The target is a DUF6968 domain-containing protein from Actinomadura, possibly a single domain of it, and the binder is a nanobody. Every structure and binding outcome here comes from computation, and none has been measured.

Target sequence: MEVMATRRLTLEQRGGQSEVLVQLAQPQQDEHGDFVCLLEIAGLGEEHRYPSHGVDGIQALQLALKTASAVLDAHARQGATLRWNDETNLGFDS

Starting nanobody: QVQLQESGGGLVQAGGSLRLSCAASGNTRRINVIGWYRQAPGKEREFVAAIIGEDYTLYADSVKGRFTISRDNAKNTVYLQMNSLKPEDTAVYYCASNFGEYWGQGTQVTVSS

The predicted pose of the binder on its target:
Amino acid sequence: MEVMATRRLTLEQRGGQSEVLVQLAQPQQDEHGDFVCLLEIAGLGEEHRYPSHGVDGIQALQLALKTASAVLDAHARQGATLRWNDETNLGFDS
Amino acid sequence: QVQLQESGGGLVQAGGSLRLSCAASGNTRRINVIGWYRQAPGKEREFVAAIIGEDYTLYADSVKGRFTISRDNAKNTVYLQMNSLKPEDTAVYYCASNFGEYWGQGTQVTVSS
Repeated sequence: MEVMATRRLTLEQRGGQSEVLVQLAQPQQDEHGDFVCLLEIAGLGEEHRYPSHGVDGIQALQLALKTASAVLDAHARQGATLRWNDETNLGFDS
Repeated sequence: QVQLQESGGGLVQAGGSLRLSCAASGNTRRINVIGWYRQAPGKEREFVAAIIGEDYTLYADSVKGRFTISRDNAKNTVYLQMNSLKPEDTAVYYCASNFGEYWGQGTQVTVSS
């Protein structure tokens, strides 16, 4: 995975903090002519690895970012406290 | 191009159940997320549930515990199992892909008291 961008979040739990790592790969054209952007989110206690396909690299990237926002928002609604730069706004504009 | 077709709507009494289906066709490789939305008369369309990838599911608070979204990859079909239905669940239910890039035509669900 050729990582294009990374965001580090903190996950607050009872008496401690851990790191959540959001990584986006550089969009790449596949054998079908679609662009694929791989999203990985580590540190949520389960694996989150999602390819997003688009007509071009921008569409693939936009879908990957929307997917990241949706996954992170779901964990927050389940009671997780996630922060970016010490704020609960994670910066994905969901 | 992606096409989505809903089915399974109908009339049901309160407390009853329905299962909606969303069949996807066309370039299904471009479907990264499938979700259900609903619109009641005079109200805005609202999120109900979604499935991301193979098995990561999301629910609106109003349906959590009553509705279950699932996927059958062999059929390119996503299901919404709706249990313990209430009159407030009456709406047109829409299947959508990729957070609203493609929409189905909708299927009517009517819950009588």

Residues are numbered sequentially along each chain, without an antibody numbering scheme. In the starting design, CDR1 meets the target's strands and loops: binder R29 and R30 form salt bridges with target D30 and D34, respectively, and binder N32 hydrogen-bonds to the backbone of target H53. In CDR2, I52 rests on target Y50, Y56 lies against target H48, V71, A74 and H75, and L58 touches target A74. In CDR3, N98 meets target L63, while F99 covers the helical target residues K66, T67 and A70.

All substitutions are in the binder. Each mutant is built on and compared with the incumbent, the best design so far.

Problem: If G53L/L58I goes into the binder, is the predicted complex more or less stable?

Solution: About equally stable, so the starting design remains the incumbent. In CDR2, L53 packs against target Y50 and P51, and I58 reaches target A70 as well as A74. Binder R29, however, loses its salt bridge to target D30, so gains and losses may cancel.

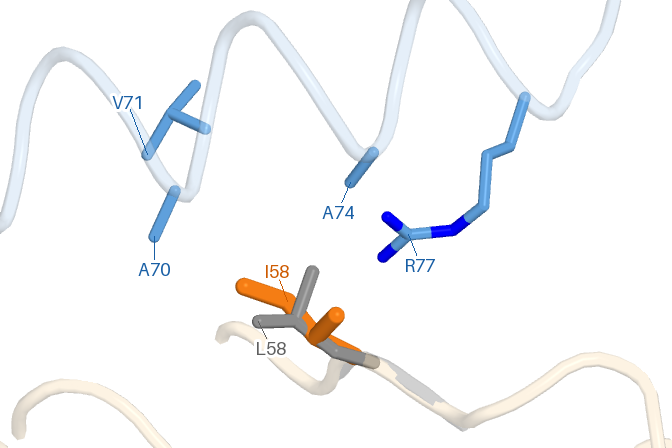
L58I near target A70, V71, A74 and R77, with the old side chain gray, the new one orange and target residues blue. These views use one predicted model apiece and draw its polar contacts as dashes; only those that persist from model to model count as bonds in the text.

Problem: How does Y56F look for predicted binding?

Solution: Promising: it improves, and this mutant becomes the incumbent. Removing the hydroxyl costs hydrogen bonds to target H75 and the V71 backbone, but the ring keeps its place against H48, V71, A74 and H75. Those bonds may not have repaid the cost of taking the hydroxyl out of water.

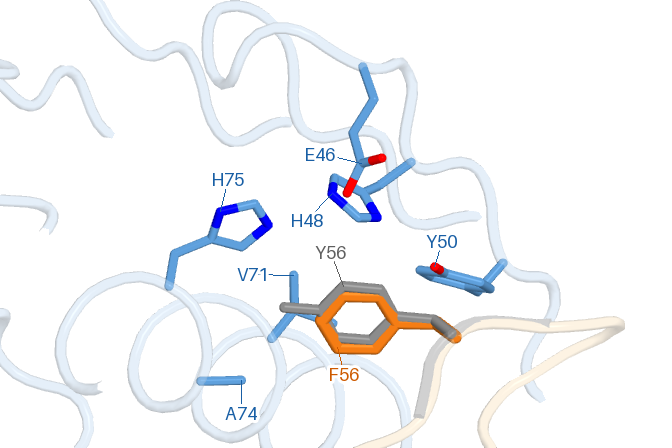
Y56F among target H48, V71, A74 and H75.

Problem: Which is predicted to bind more tightly, I52M/F56Y or the incumbent?

Solution: The incumbent, by far. M52 keeps target Y50 but loses T67, and Y56 leaves the patch around target V71, touching only Y50. Tyrosine occupied that patch in the starting design, so the hydroxyl alone is unlikely to explain the displacement.

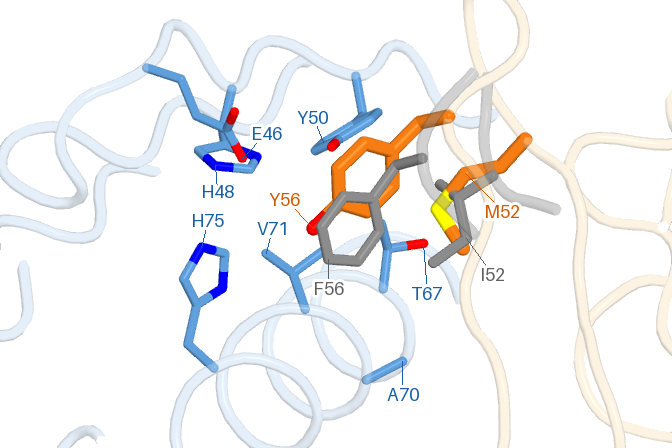
I52M and F56Y near target H48, Y50, T67 and V71.

Problem: With L58I/E101L, is the modelled complex more or less stable?

Solution: More stable, and both substitutions join Y56F in the new incumbent. I58 packs on target A70 and A74, which leucine only grazes in the previous incumbent. In CDR3, L101 gives up glutamate's hydrogen bond to target Q59 and scarcely meets it. Closer packing on the alanines or removal of a charge could help, but neither substitution is tested alone.

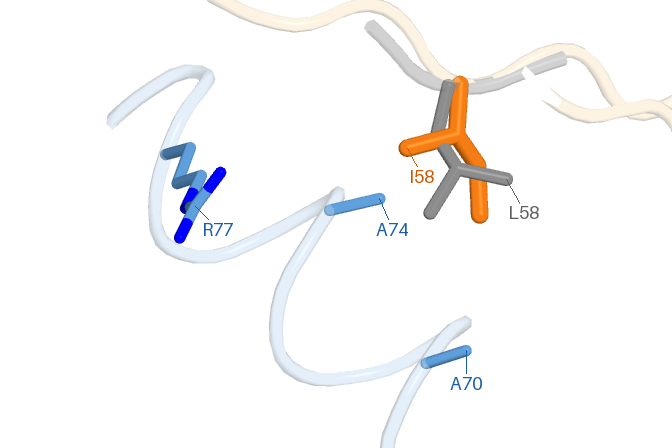
L58I beside target A70, A74 and R77.

Problem: What is the computed outlook for I58M/F99L?

Solution: Very poor; binding deteriorates sharply. M58 still covers both target alanines, whereas L99 keeps K66 and loses T67 and A70. The contacts point toward the missing ring, although the two effects cannot be separated.

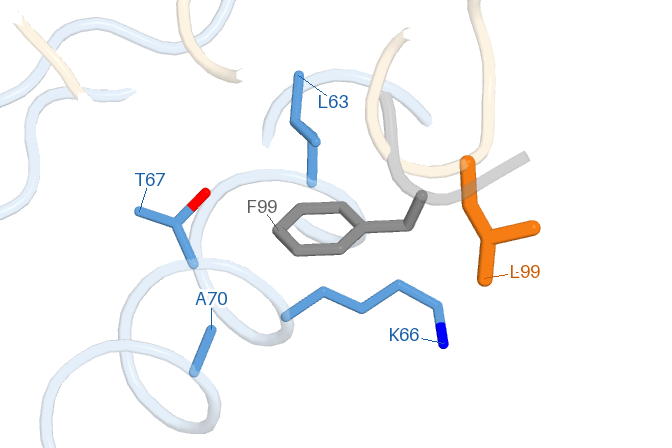
F99L near target L63, K66, T67 and A70.

Problem: Between F56N and the incumbent, which has the tighter predicted binding?

Solution: The incumbent, by a wide margin. Asparagine hydrogen-bonds to target Y50 but abandons H48, V71, A74 and H75. A small polar group seems a poor replacement for a ring that shields valine and alanine from water.

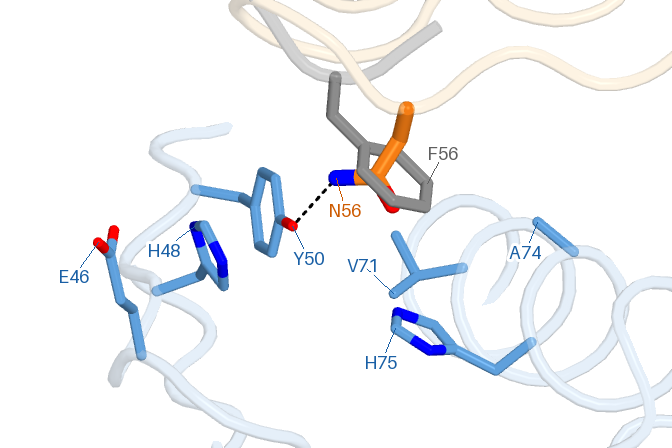
F56N with target H48, Y50, V71, A74 and H75.

Problem: Does F99G make the predicted complex more or less stable?

Solution: Much less stable. Without a side chain, position 99 has no lasting contact with the target, leaving K66, T67 and A70 without their partner. Glycine may also loosen CDR3.

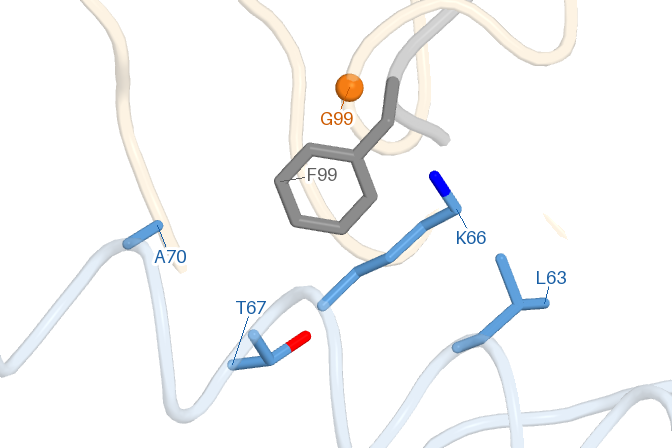
F99G opposite target K66, T67 and A70.

Problem: How does F99V look in the binding prediction?

Solution: Very poor, with a large loss. Valine reaches only target K66, and a new contact between binder F56 and target E46 does not compensate. Being hydrophobic is apparently insufficient without the ring's reach.

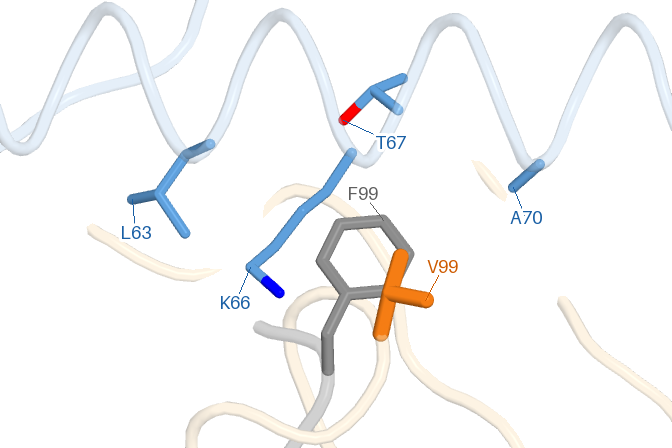
F99V beside target K66, T67 and A70.

Problem: Compare I58F/F99V with the incumbent: which is expected to bind more tightly?

Solution: The incumbent, by far. F58 retains target A70 and A74, while V99 hardly reaches even K66. Since F99V alone is already very damaging, this says little about F58 except that it offers no rescue.

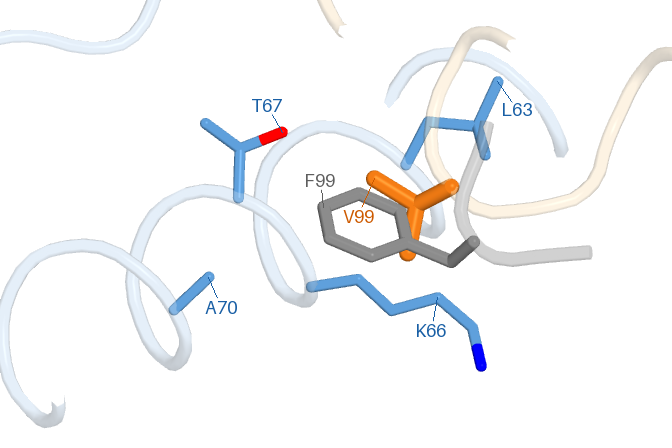
F99V facing target L63, K66, T67 and A70.

Problem: If G53V goes in, is the computed complex more or less stable?

Solution: Less stable. Valine merely brushes target Y50 and P51, and binder F56 loses target H48. Leucine was tolerated here alongside L58I, so the trouble may be valine's branching close to the CDR2 backbone.

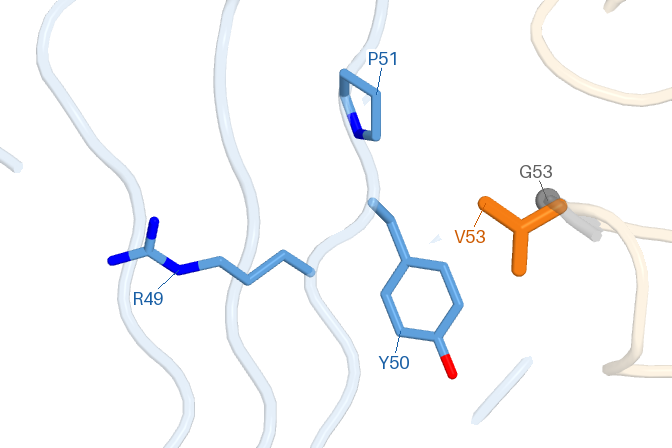
G53V near target R49, Y50 and P51.

Problem: What is the predicted outlook for F56S?

Solution: Very poor; binding falls steeply. Serine touches and hydrogen-bonds to target Y50, but all the ring's contacts disappear. As with asparagine, a polar bond seems unable to replace broad packing.

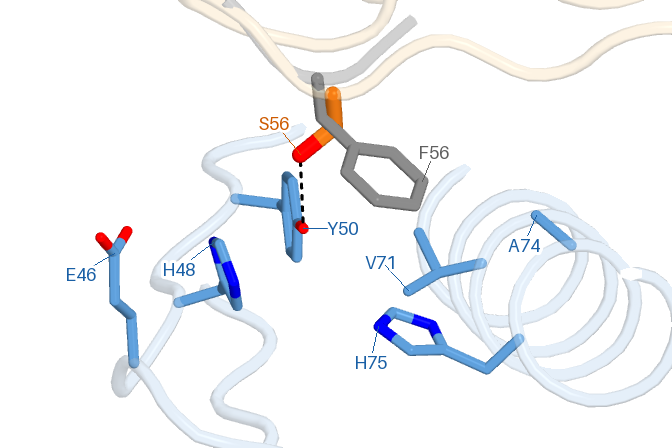
F56S with target H48, Y50, V71, A74 and H75.

Problem: Which binds more tightly in the prediction, R29Y or the incumbent?

Solution: Neither; they look equivalent, and the incumbent stays. Its R29 forms salt bridges with target D30 and D34, hydrogen-bonds through the backbone to H53 and packs on H32. Tyrosine keeps only the H32 contact. Those salt bridges may be worth little, as is common where water competes for charges.

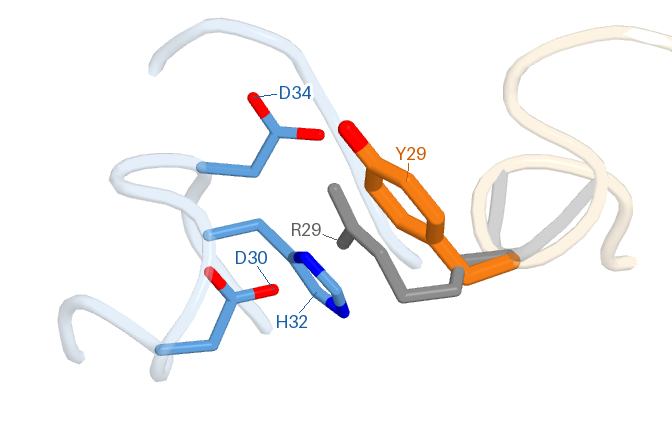
R29Y beside target D30, H32 and D34.

Problem: With R29S/V33P, is the complex expected to be more or less stable?

Solution: Less stable. S29 loses the salt bridges and target H32, only skimming H53. In the same loop, P33 loses valine's faint contact with target T67, while binder I52 gains target V71. Lost H32 packing or a proline-distorted CDR1 could be responsible.

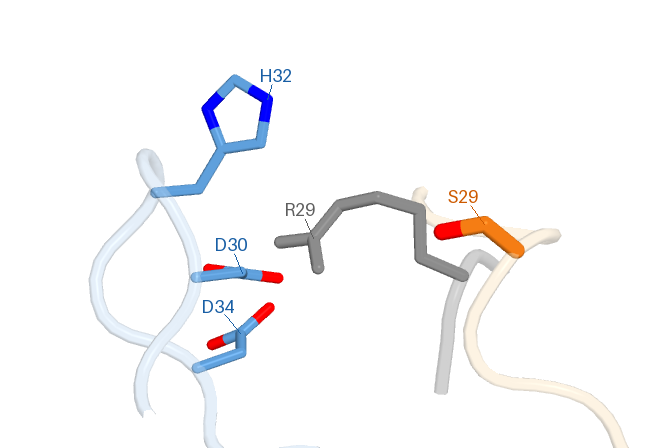
R29S near target D30, H32 and D34.

Problem: How does F56T/F99I look for modelled binding?

Solution: Very poor; it deteriorates greatly. The complex cannot be modelled reliably, so individual contacts cannot be read. Removing both rings together plausibly leaves too little to hold the nanobody in place.

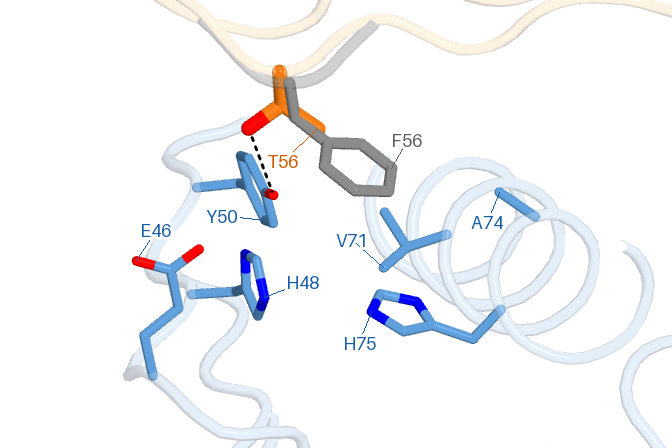
F56T near target H48, V71, A74 and H75.

Problem: Of R29W and the incumbent, which is the tighter predicted binder?

Solution: Neither stands out, so R29 is kept. Tryptophan packs on target H32 and hydrogen-bonds to D34, without the salt bridges. Together with R29Y, this suggests that covering H32 matters more than charge.

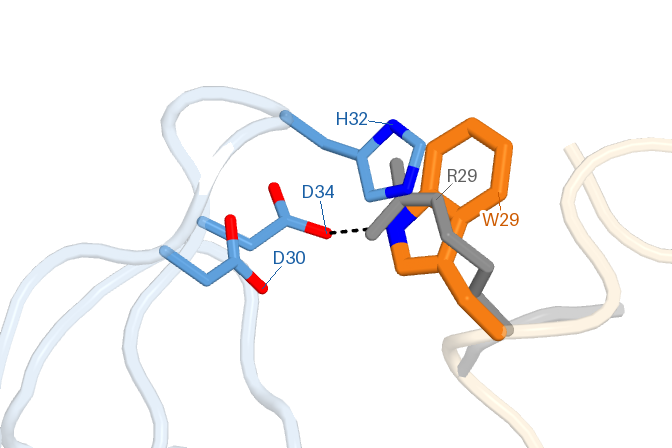
R29W beside target D30, H32 and D34.

Problem: Does F56L/F99I leave the computed complex more or less stable?

Solution: Far less stable. L56 keeps target V71 and A74 but loses both histidines, and I99 holds only K66. Binder I52 picks up target A70 and V71, to no avail. These aliphatic side chains appear to cover too little, though their shares of the loss are unknown.

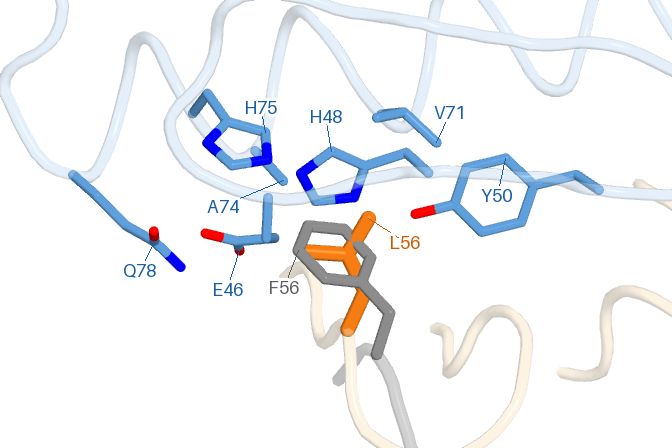
F56L among target H48, V71, A74 and H75.

Problem: What is the predicted outlook for I52M alone?

Solution: Poor; binding deteriorates. Methionine keeps target Y50 but again loses T67. Isoleucine's compact, branched shape seems better suited to spanning strand and helix than a flexible chain is.

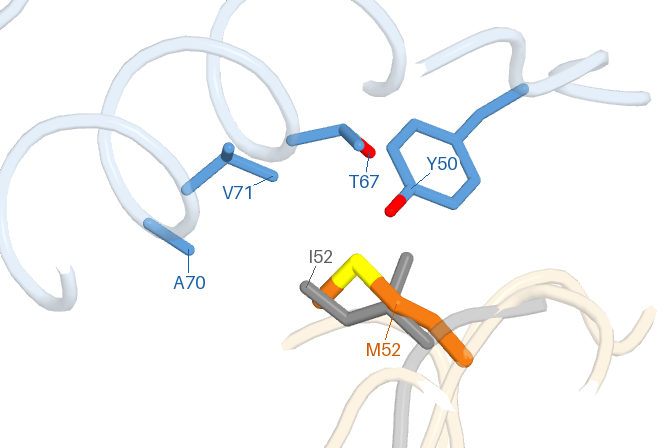
I52M near target Y50, T67, A70 and V71.

Problem: Compare F99D with the incumbent: which is modelled to bind more tightly?

Solution: The incumbent, by a large margin. Aspartate touches target K66 and forms a salt bridge with it, but loses T67 and A70. The charge pair apparently cannot replace a ring lying across the helix.

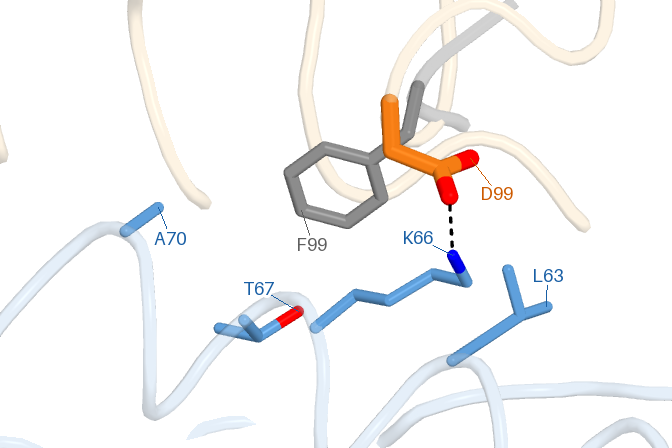
F99D facing target K66, T67 and A70.

The overall best design carries Y56F/L58I/E101L. It has a confidently modelled interface and is predicted to bind far better than the starting nanobody.

Final nanobody: QVQLQESGGGLVQAGGSLRLSCAASGNTRRINVIGWYRQAPGKEREFVAAIIGEDFTIYADSVKGRFTISRDNAKNTVYLQMNSLKPEDTAVYYCASNFGLYWGQGTQVTVSS

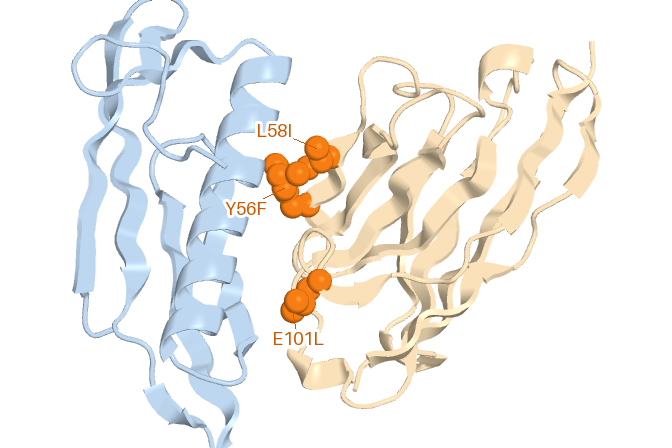
The whole final complex, with the target pale blue, the binder pale orange and side chains that differ from the start as orange spheres.

For this target, the predictions favor two phenylalanines as anchors: binder F56 against target H48, V71, A74 and H75, and binder F99 across target K66, T67 and A70. They also favor isoleucine at binder 52, spanning target Y50 and T67, and the pairing of I58, on target A70 and A74, with L101. Binder 29 accepts arginine, tyrosine or tryptophan, each large enough to cover target H32. Binder R30, N32 and N98 keep contacts with the target, but their importance is untested.

The predictions argue against smaller aliphatic or polar residues at either anchor, even when these add a hydrogen bond or salt bridge. They also disfavor tyrosine at 56, methionine at 52, valine at 53 and the R29S/V33P pair. Above all, they favor keeping the target's helix and neighboring strand covered by close nonpolar packing.